Mutations at the Arg17–Arg51 face of a DUF2218 domain: an antibody Fv, mutant by mutant

Arg17, a positively charged residue on a helix, is the most distinctive feature of this site on the DUF2218 domain-containing protein from Myxococcota. Nearby lie acidic Asp21 on the same helix, hydrophobic Met50 on a strand and a second arginine, Arg51. The binder is an antibody Fv, with heavy-chain residues marked H: and light-chain residues marked L:. All structures and binding effects described here are computed predictions; none has been measured in a laboratory.

Target sequence: MQQAIIRYAGSYRYDHRAALDRALAVAREQIDLEDDLATLGGGWMRCFVMRGTTVTIELAIPAVAELRFAAAEVFETLSRTAIDGLVEGKIGEQYVDYYPAGADD

Starting Fv, heavy and light chains: VH: QVQLQQSGPELVKPGASVKMSCKASGYTFTGYDIGWVKQRTGQGLEWIGEINPFLDMTYYNEKFKDKATLTADKSSNTAYMQLSSLTSEDSAVYFCARIDVDNGDYFDYWGQGTTVTVSS VL: DIELTQSPASLSASVGETVTITCRASGNINGDLAWYQQKQGKSPQLLVYKASTLADGVPSRFSGSGSGTQYSLKINSLQPEDFGSYYCQHSTTSKTVTFGGGTKLEIK

Predicted complex (target, then binder):
Amino acid sequence: MQQAIIRYAGSYRYDHRAALDRALAVAREQIDLEDDLATLGGGWMRCFVMRGTTVTIELAIPAVAELRFAAAEVFETLSRTAIDGLVEGKIGEQYVDYYPAGADD
Amino acid sequence: QVQLQQSGPELVKPGASVKMSCKASGYTFTGYDIGWVKQRTGQGLEWIGEINPFLDMTYYNEKFKDKATLTADKSSNTAYMQLSSLTSEDSAVYFCARIDVDNGDYFDYWGQGTTVTVSS
Amino acid sequence: DIELTQSPASLSASVGETVTITCRASGNINGDLAWYQQKQGKSPQLLVYKASTLADGVPSRFSGSGSGTQYSLKINSLQPEDFGSYYCQHSTTSKTVTFGGGTKLEIK
């Protein structure tokens, strides 16, 4: 059986370099670099690209509960301190996940 | 007052490796990325890659990902580049430069360069 | 990926002349362009960032301009110390850094 793929894309902008660095440091501790989370897109660094005070995300993972939960924790961490931005998850053309800057509960 | 002091020239044989250093002073080392640039005699500038010394995250030009290895030592404010499997094509001056990530990722301060000569 | 094409590749001019060097990007870079000067045997030095902002200590005879895919560096009243090579540079959102091929400026 083929596994559905969820594709996350978007970006978060931070006030200063240090804020981005801290957010990504925390989020990185939630990613197993040997795990499938990072490997569908060719490794951790290819999925999360820093330029200026912005991190751009392009991540594709199997749409399975364990990996989606890990991705959710990463994006909740990144969004919490971002001043602008949004990451969305899609299966095909259908939007299934939404992580805007300043995410809450 | 910002300074990047690079290690001295290297004369090496084909197939060897070389590791050069870039010691930073006059600013908070972990607040900026360090980029590395190659320049062969009489040629232009070629980006090798960069390192974020706070996160130890590296970005490489695809051309150099199997050639260069970038590291940083926060305790000594020093960035390093190792070049492996040297050939005559690797003979060049190698610059380190500080990247101002807050203002569009440009190289605001440069080291003096390290000359690598690969001789048969 | 973005490619930067500089022109001319080389240029001769006299002291006191005004010269313009161009950099064309293969796609819109929204003013995220820097210019560097490299004197013979020396390290590059930042002249301009964000297309038109002069770096600290750069003489006002230098100016950058442009938008979209077309950018220029202008040197008014050329001085003897201005000879050397000039490079444009851009960094993409995928963190690919590209330099232009360079323009060699020779006095006289």

Residues are numbered sequentially along each chain, not by an antibody numbering scheme. In the starting model, H:Asp33 forms a salt bridge with target Arg17, and L:Asp32 forms one with target Arg51. Between them, the second heavy-chain loop (CDR-H2) lies over the helix and Met50. Each mutant below is compared with the template, the best design up to that point.

1. The first mutant combines H:G31D in CDR-H1 with H:T58S at the end of CDR-H2. The pair is predicted to be tolerated, with no real gain or loss, and the template stays as it is. H:Gly31 only grazes target Arg17, and H:Asp31 makes no steady contact at all. H:Thr58 and its replacement H:Ser58 both sit at the margin of Met45. Elsewhere, H:Met57 gains packing on Arg28 while L:Lys95 loses its hydrogen bond to the backbone of Met50. The likely reason for the neutral result is that neither original side chain contributes much. An added negative charge does not help merely by being in the neighborhood of an arginine.

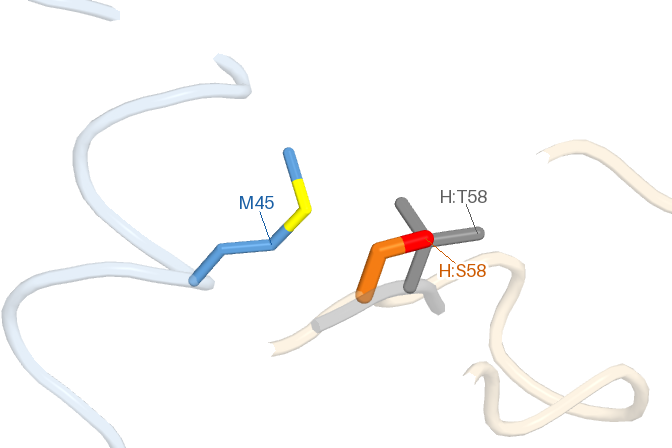
H:T58S in close-up, with the old side chain in gray, the new one in orange and target Met45 in blue. Throughout, dashed lines are the polar contacts of just the one model drawn; the text follows the consensus of the predictions, so the two can differ.

2. L:T93G removes the side chain from a residue in the third light-chain loop (CDR-L3). By the model, this mutant is about as likely to bind as the template, which is retained. L:Thr93 lies at the edge of the interface, lightly touching target Val49, Arg51 and Thr56; L:Gly93 keeps only a slight contact with Arg51. With so little contact to lose, a small effect is plausible in this template.

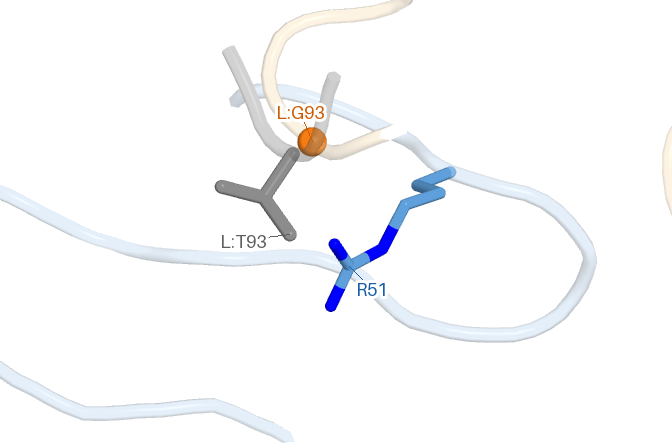
L:T93G in close-up, with target Arg51.

3. H:F54W in CDR-H2 is combined with H:D105S in CDR-H3. The double mutant underperforms the template in silico by a large margin and is not carried forward. In the template, H:Phe54 packs on target Asp21, while H:Asp105 packs on Arg51 and its side chain hydrogen-bonds to the backbone of Gly52. In the mutant, neither new side chain has a reliable placement against the target. Tryptophan may be too large for the space phenylalanine fills, and serine lacks aspartate's charge, but the two effects cannot be separated here.

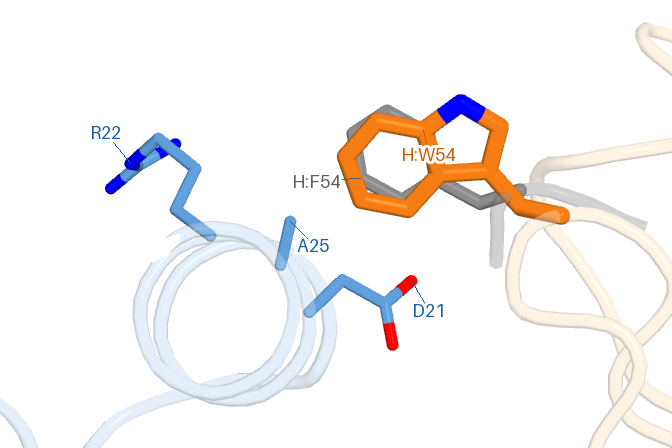
H:F54W in close-up, with target Asp21, Arg22 and Ala25.

4. L:T92S trims one methyl group in CDR-L3. It is predicted to be tolerated, level with the template, which does not change. L:Thr92 meets target Arg51 through a hydrogen bond from its own backbone, and L:Ser92 makes the same bond. Since the contact does not come from the side chain, a conservative change there would be expected to matter little.

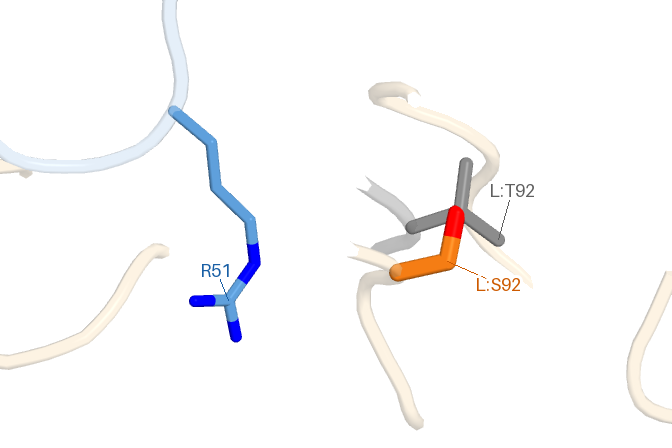
L:T92S in close-up, with target Arg51.

5. L:T93Q returns to the edge position in CDR-L3, this time with a longer polar side chain. It comes out neither ahead nor behind in the prediction, so the template remains. Where L:Thr93 has only light contacts, L:Gln93 packs on target Arg51. The extra contact brings no predicted benefit; one possible reason is that glutamine, being uncharged, offers arginine no charge pairing.

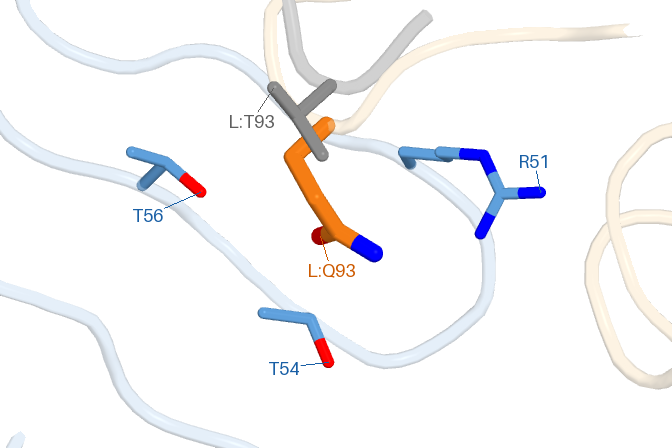
L:T93Q in close-up, with target Arg51, Thr54 and Thr56.

6. H:L55F in CDR-H2 is paired with L:K95Y in CDR-L3. Together they are predicted to be severely damaging, and the template is kept. H:Leu55 is among the most connected residues of the interface: it packs on target Asp21, Leu24, Ala25 and Met50, and its backbone hydrogen-bonds to Arg28. L:Lys95 packs on Arg51 and its side chain hydrogen-bonds to the backbone of Met50. Neither replacement is placed with confidence. The greater bulk of both aromatic rings may be hard to accommodate, though the model does not show which mutation does the harm.

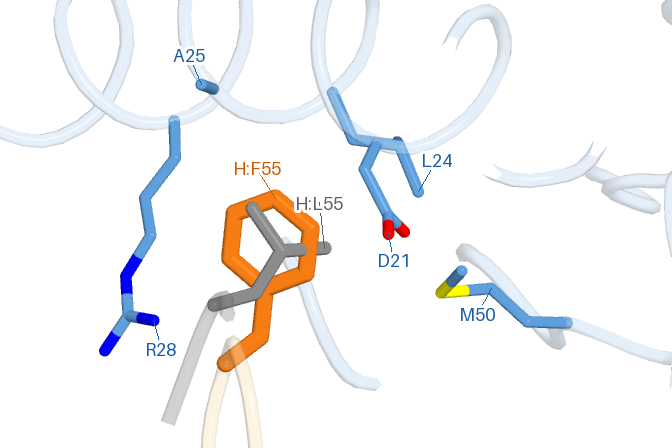
H:L55F in close-up, with target Asp21, Leu24, Ala25, Arg28 and Met50.

7. H:G31N places a neutral polar side chain in CDR-H1. Its predicted binding is essentially that of the template, which stands. H:Gly31 brushes target Arg17, whereas H:Asn31 has no lasting contact with the target. As with aspartate at this position, the side chain probably finds no partner.

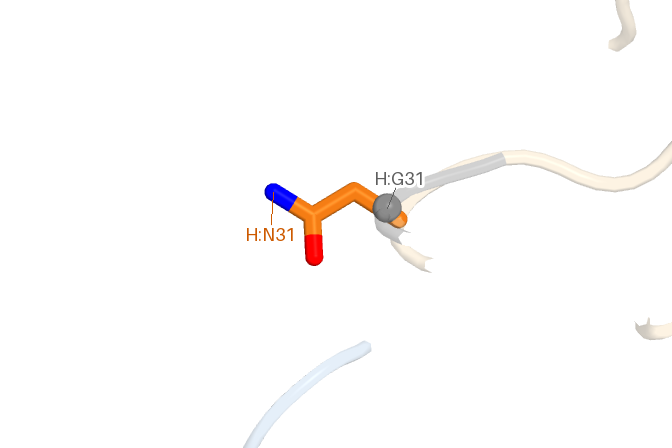
H:G31N in close-up; no target residue is close enough to be drawn.

8. H:N52D exchanges a neutral amide for a negative charge in CDR-H2. This mutant outperforms the template in silico by a clear margin and becomes the new template. H:Asn52 hydrogen-bonds to target Asp21. H:Asp52 instead forms a salt bridge with Arg17 and packs on Met50, at the price of sitting near the like-charged Asp21. L:Lys95 also loses its hydrogen bond to the backbone of Met50. The attraction between opposite charges at Arg17 probably outweighs the repulsion from Asp21.

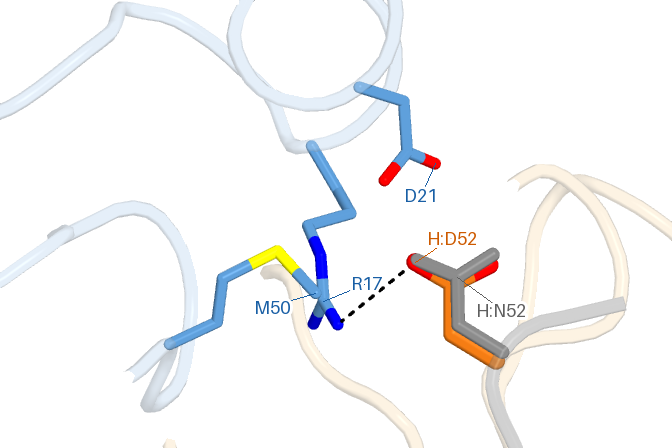
H:N52D in close-up, with target Arg17, Asp21 and Met50.

9. H:D52F, in CDR-H2, is tested together with H:V101Y, in CDR-H3. The pair is far less likely to bind, by the model, and the template with H:Asp52 is retained. There, H:Asp52 has its salt bridge with target Arg17 and H:Val101 packs on the same arginine. Neither H:Phe52 nor H:Tyr101 settles into a dependable position. Phenylalanine cannot supply the lost negative charge, which may be part of the problem, but the share due to each mutation is unknown.

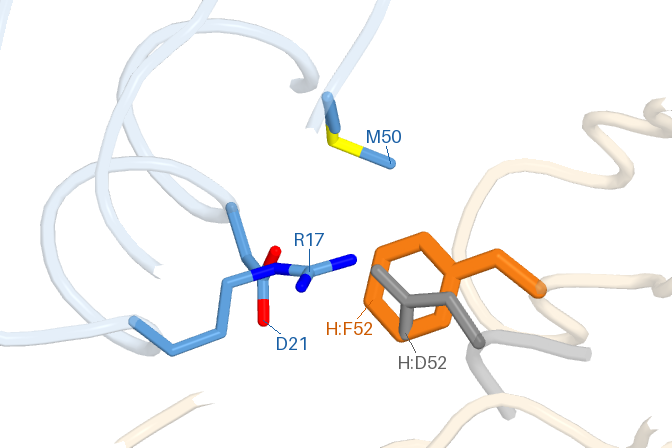
H:D52F in close-up, with target Arg17, Asp21 and Met50.

10. H:V101W tests a large aromatic residue alone at the CDR-H3 position. It is predicted to impair binding strongly, and the template is unchanged. H:Val101 packs on target Arg17; H:Trp101 packs on both Arg17 and Gly52, and L:Lys95 regains its hydrogen bond to the backbone of Met50. However, the neighboring H:Asp102 loses its side-chain hydrogen bond to the backbone of Arg17. The bulk of tryptophan may disturb this neighbor, so that added contact does not amount to a better fit.

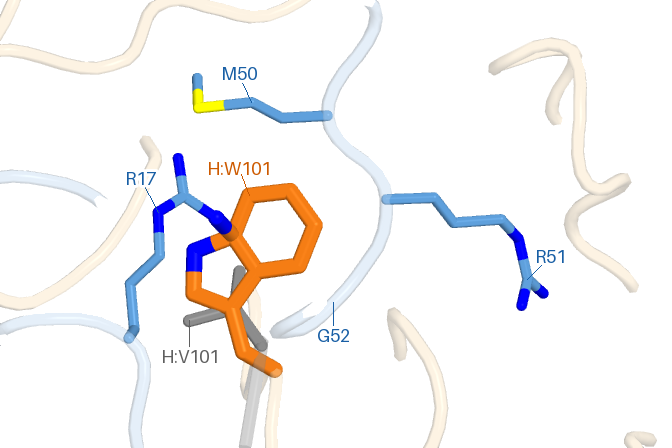
H:V101W in close-up, with target Arg17, Met50, Arg51 and Gly52.

11. H:F54D replaces the aromatic ring in CDR-H2 with a negative charge. This mutant falls far behind in the prediction, and the template carries on. H:Phe54 packs on target Asp21, while H:Asp54 has no trustworthy placement. Aspartate lacks the ring's nonpolar surface and would bring a like charge toward Asp21, a plausible reason for the loss.

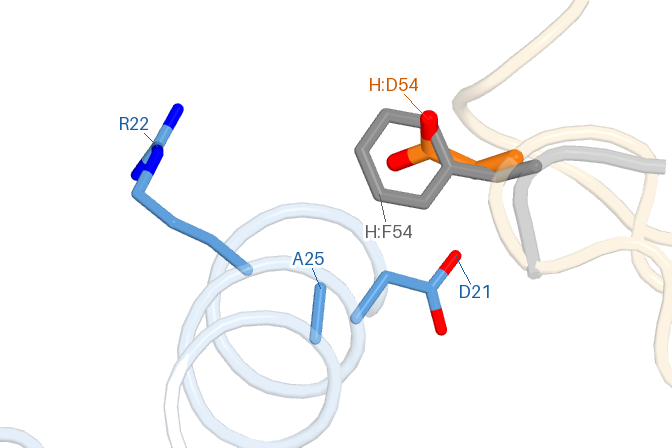
H:F54D in close-up, with target Asp21, Arg22 and Ala25.

12. L:D32N neutralizes an acid in CDR-L1. It is predicted to be damaging, to a plain rather than extreme degree, and is not adopted. L:Asp32 forms a salt bridge with target Arg51; L:Asn32 only skims that residue. H:Asp105 now forms a salt bridge with Arg51, while L:Lys95 comes near the like-charged Arg17. Losing the light-chain charge probably costs more than the new heavy-chain pairing returns.

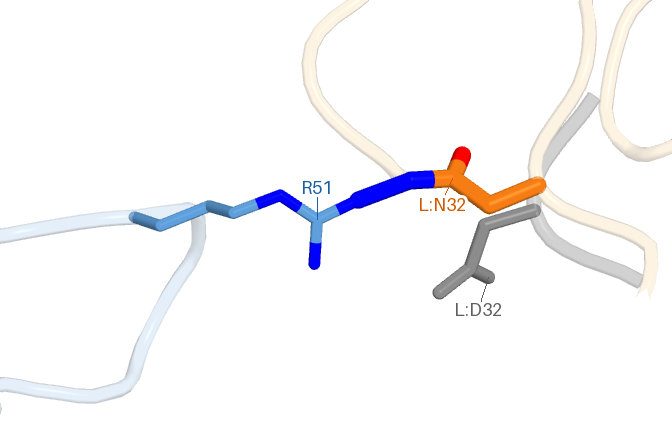
L:D32N in close-up, with target Arg51.

13. H:F54L keeps the CDR-H2 position nonpolar but removes the ring. By the model, the mutant is much less likely to bind, and the template persists. H:Phe54 packs on target Asp21, whereas H:Leu54 cannot be placed with assurance. Nonpolar character alone therefore seems insufficient; the flat aromatic surface may matter too.

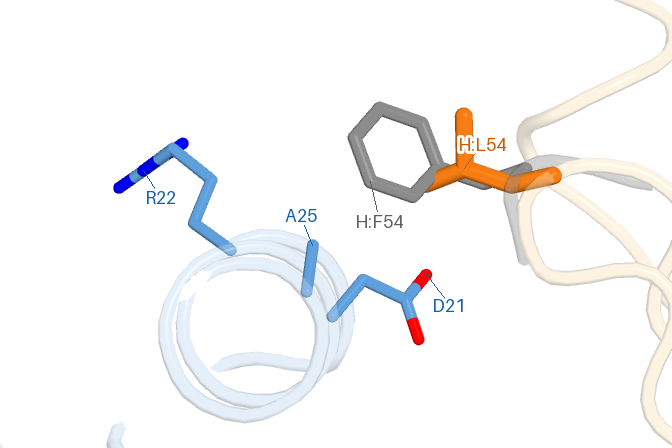
H:F54L in close-up, with target Asp21, Arg22 and Ala25.

14. H:D102S shortens an acidic side chain in CDR-H3. It underperforms the template in silico by a wide gap, so H:Asp102 stays. That residue packs on target His16, and its side chain hydrogen-bonds to the backbone of Arg17. H:Ser102 has no well-defined position at the interface. Serine is polar but smaller and uncharged, and may be unable to replace the aspartate's contacts.

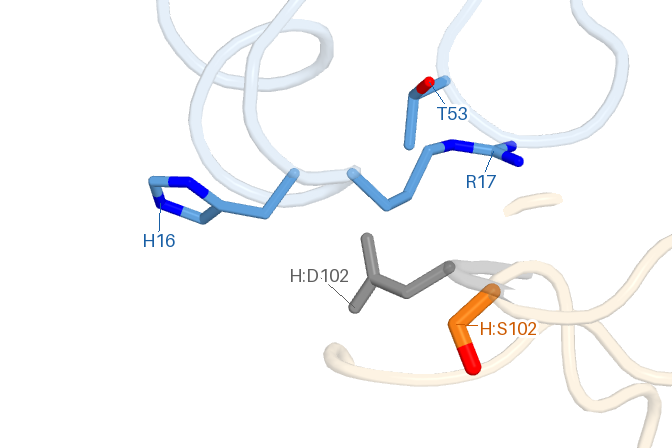
H:D102S in close-up, with target His16, Arg17 and Thr53.

15. H:Y106Q replaces an aromatic residue with a polar one in CDR-H3. The mutant comes out clearly ahead in the prediction and becomes the new template. Neither H:Tyr106 nor H:Gln106 has a steady contact with the target, and the adjacent H:Asp105 even loses its packing on target Arg51. The contacts do not explain this gain.

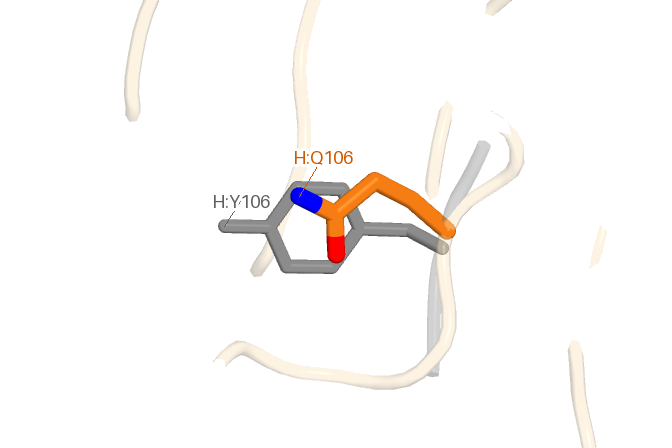
H:Y106Q in close-up; no target residue is close enough to be drawn.

16. L:T93G is tried again, now in the template carrying H:Asp52 and H:Gln106. Here it is predicted to be strongly damaging, and L:Thr93 is kept. The local change resembles the earlier one: light touches on target Val49, Arg51 and Thr56 shrink to a faint one on Arg51. This time, though, H:Asp105 loses its hydrogen bond to the backbone of Gly52, and L:Asp32 loses its salt bridge with Arg51. Glycine's flexibility may unsettle the loop in this context, but the contacts do not show why the same mutation was tolerated before.

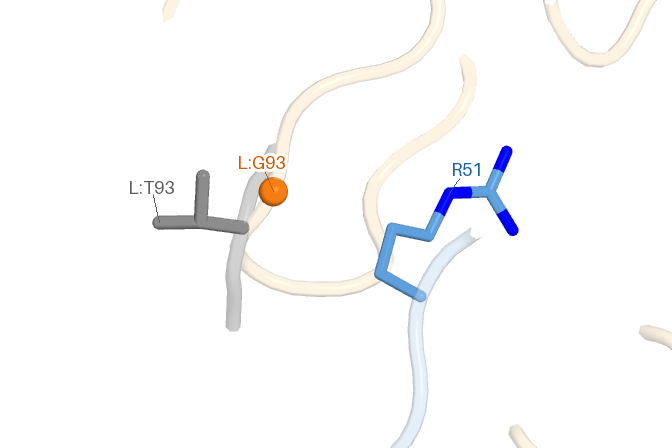
L:T93G in the later template, in close-up with target Arg51.

17. L:S91T and L:T96P alter two positions in CDR-L3 together. The double mutant is predicted to be advantageous by a clear margin, and it replaces the template. L:Ser91 loses its backbone hydrogen bond to target Arg51 on becoming threonine, and position 96 has no steady target contact before or after. Around them, L:Thr93 now packs on Arg51 and L:Lys95 shifts its packing from Arg51 to Val49. The salt bridge between L:Asp32 and Arg51 disappears, as does the packing of H:Phe54 on Arg22. Proline's rigidity may help hold the loop in a favorable shape, but the contacts leave the gain largely unexplained, and neither mutation can be credited alone.

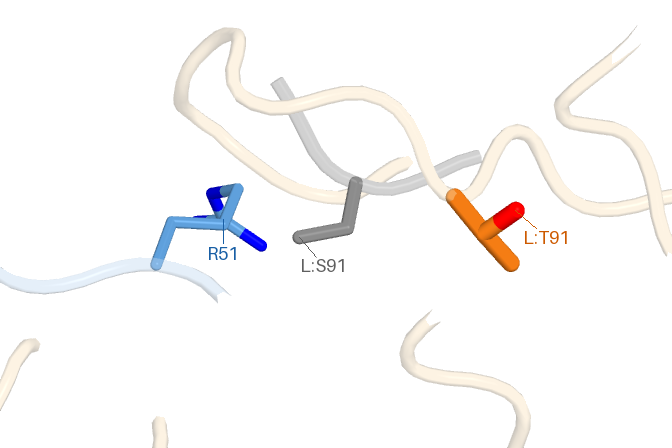
L:S91T in close-up, with target Arg51.

The overall best design is this last mutant, which carries H:N52D, H:Y106Q, L:S91T and L:T96P. It is predicted to improve binding greatly over the starting Fv, and its modelled interface is confident.

Final Fv, heavy and light chains: VH: QVQLQQSGPELVKPGASVKMSCKASGYTFTGYDIGWVKQRTGQGLEWIGEIDPFLDMTYYNEKFKDKATLTADKSSNTAYMQLSSLTSEDSAVYFCARIDVDNGDQFDYWGQGTTVTVSS VL: DIELTQSPASLSASVGETVTITCRASGNINGDLAWYQQKQGKSPQLLVYKASTLADGVPSRFSGSGSGTQYSLKINSLQPEDFGSYYCQHTTTSKPVTFGGGTKLEIK

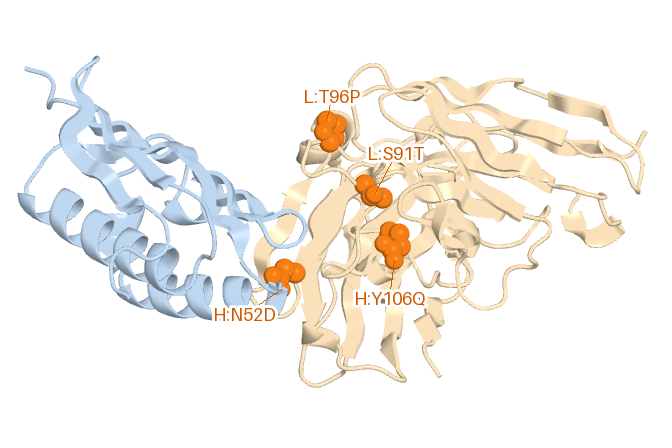
The whole final complex, with the target in pale blue, the binder in pale orange and the side chains that differ from the start as orange spheres.

What this target wants from a binder, according to the predictions, is first of all negative charge placed precisely at Arg17. H:Asp33 and H:Asp52 both form salt bridges there in the final model, and the gain from H:N52D alone supports the second. Charge nearby is not enough, as H:Asp31 shows. H:Asp102 should also be kept, since its side chain reaches the backbone of Arg17 and serine is a poor substitute.

Beside these acids, the predictions favor phenylalanine at H:54. Leucine and aspartate each fail there alone, and tryptophan fails alongside a second mutation. H:Leu55 spans Asp21, Leu24, Ala25 and Met50, so a compact nonpolar side chain looks suitable; phenylalanine there is doubtful, having been tested only with L:K95Y. H:Val101 should stay small, because tryptophan alone is strongly unfavorable and tyrosine does badly in combination. H:Met57 and H:Tyr59 cover Met45, Val49 and Met50 in the final model, but were never varied.

Around Arg51 the advice depends more on context. Removing the charge of L:Asp32 is unfavorable in one template, yet the final design does without that salt bridge. H:Asp105 contacts Arg51 and Gly52 and is best retained, although its loss was tested only together with H:F54W. L:Thr93 tolerates change in the starting Fv, but glycine is best avoided there once H:Asp52 and H:Gln106 are present. Finally, the gains from H:Y106Q and from the L:S91T/T96P pair suggest that positions without direct target contacts deserve attention too, even when the reason remains unclear.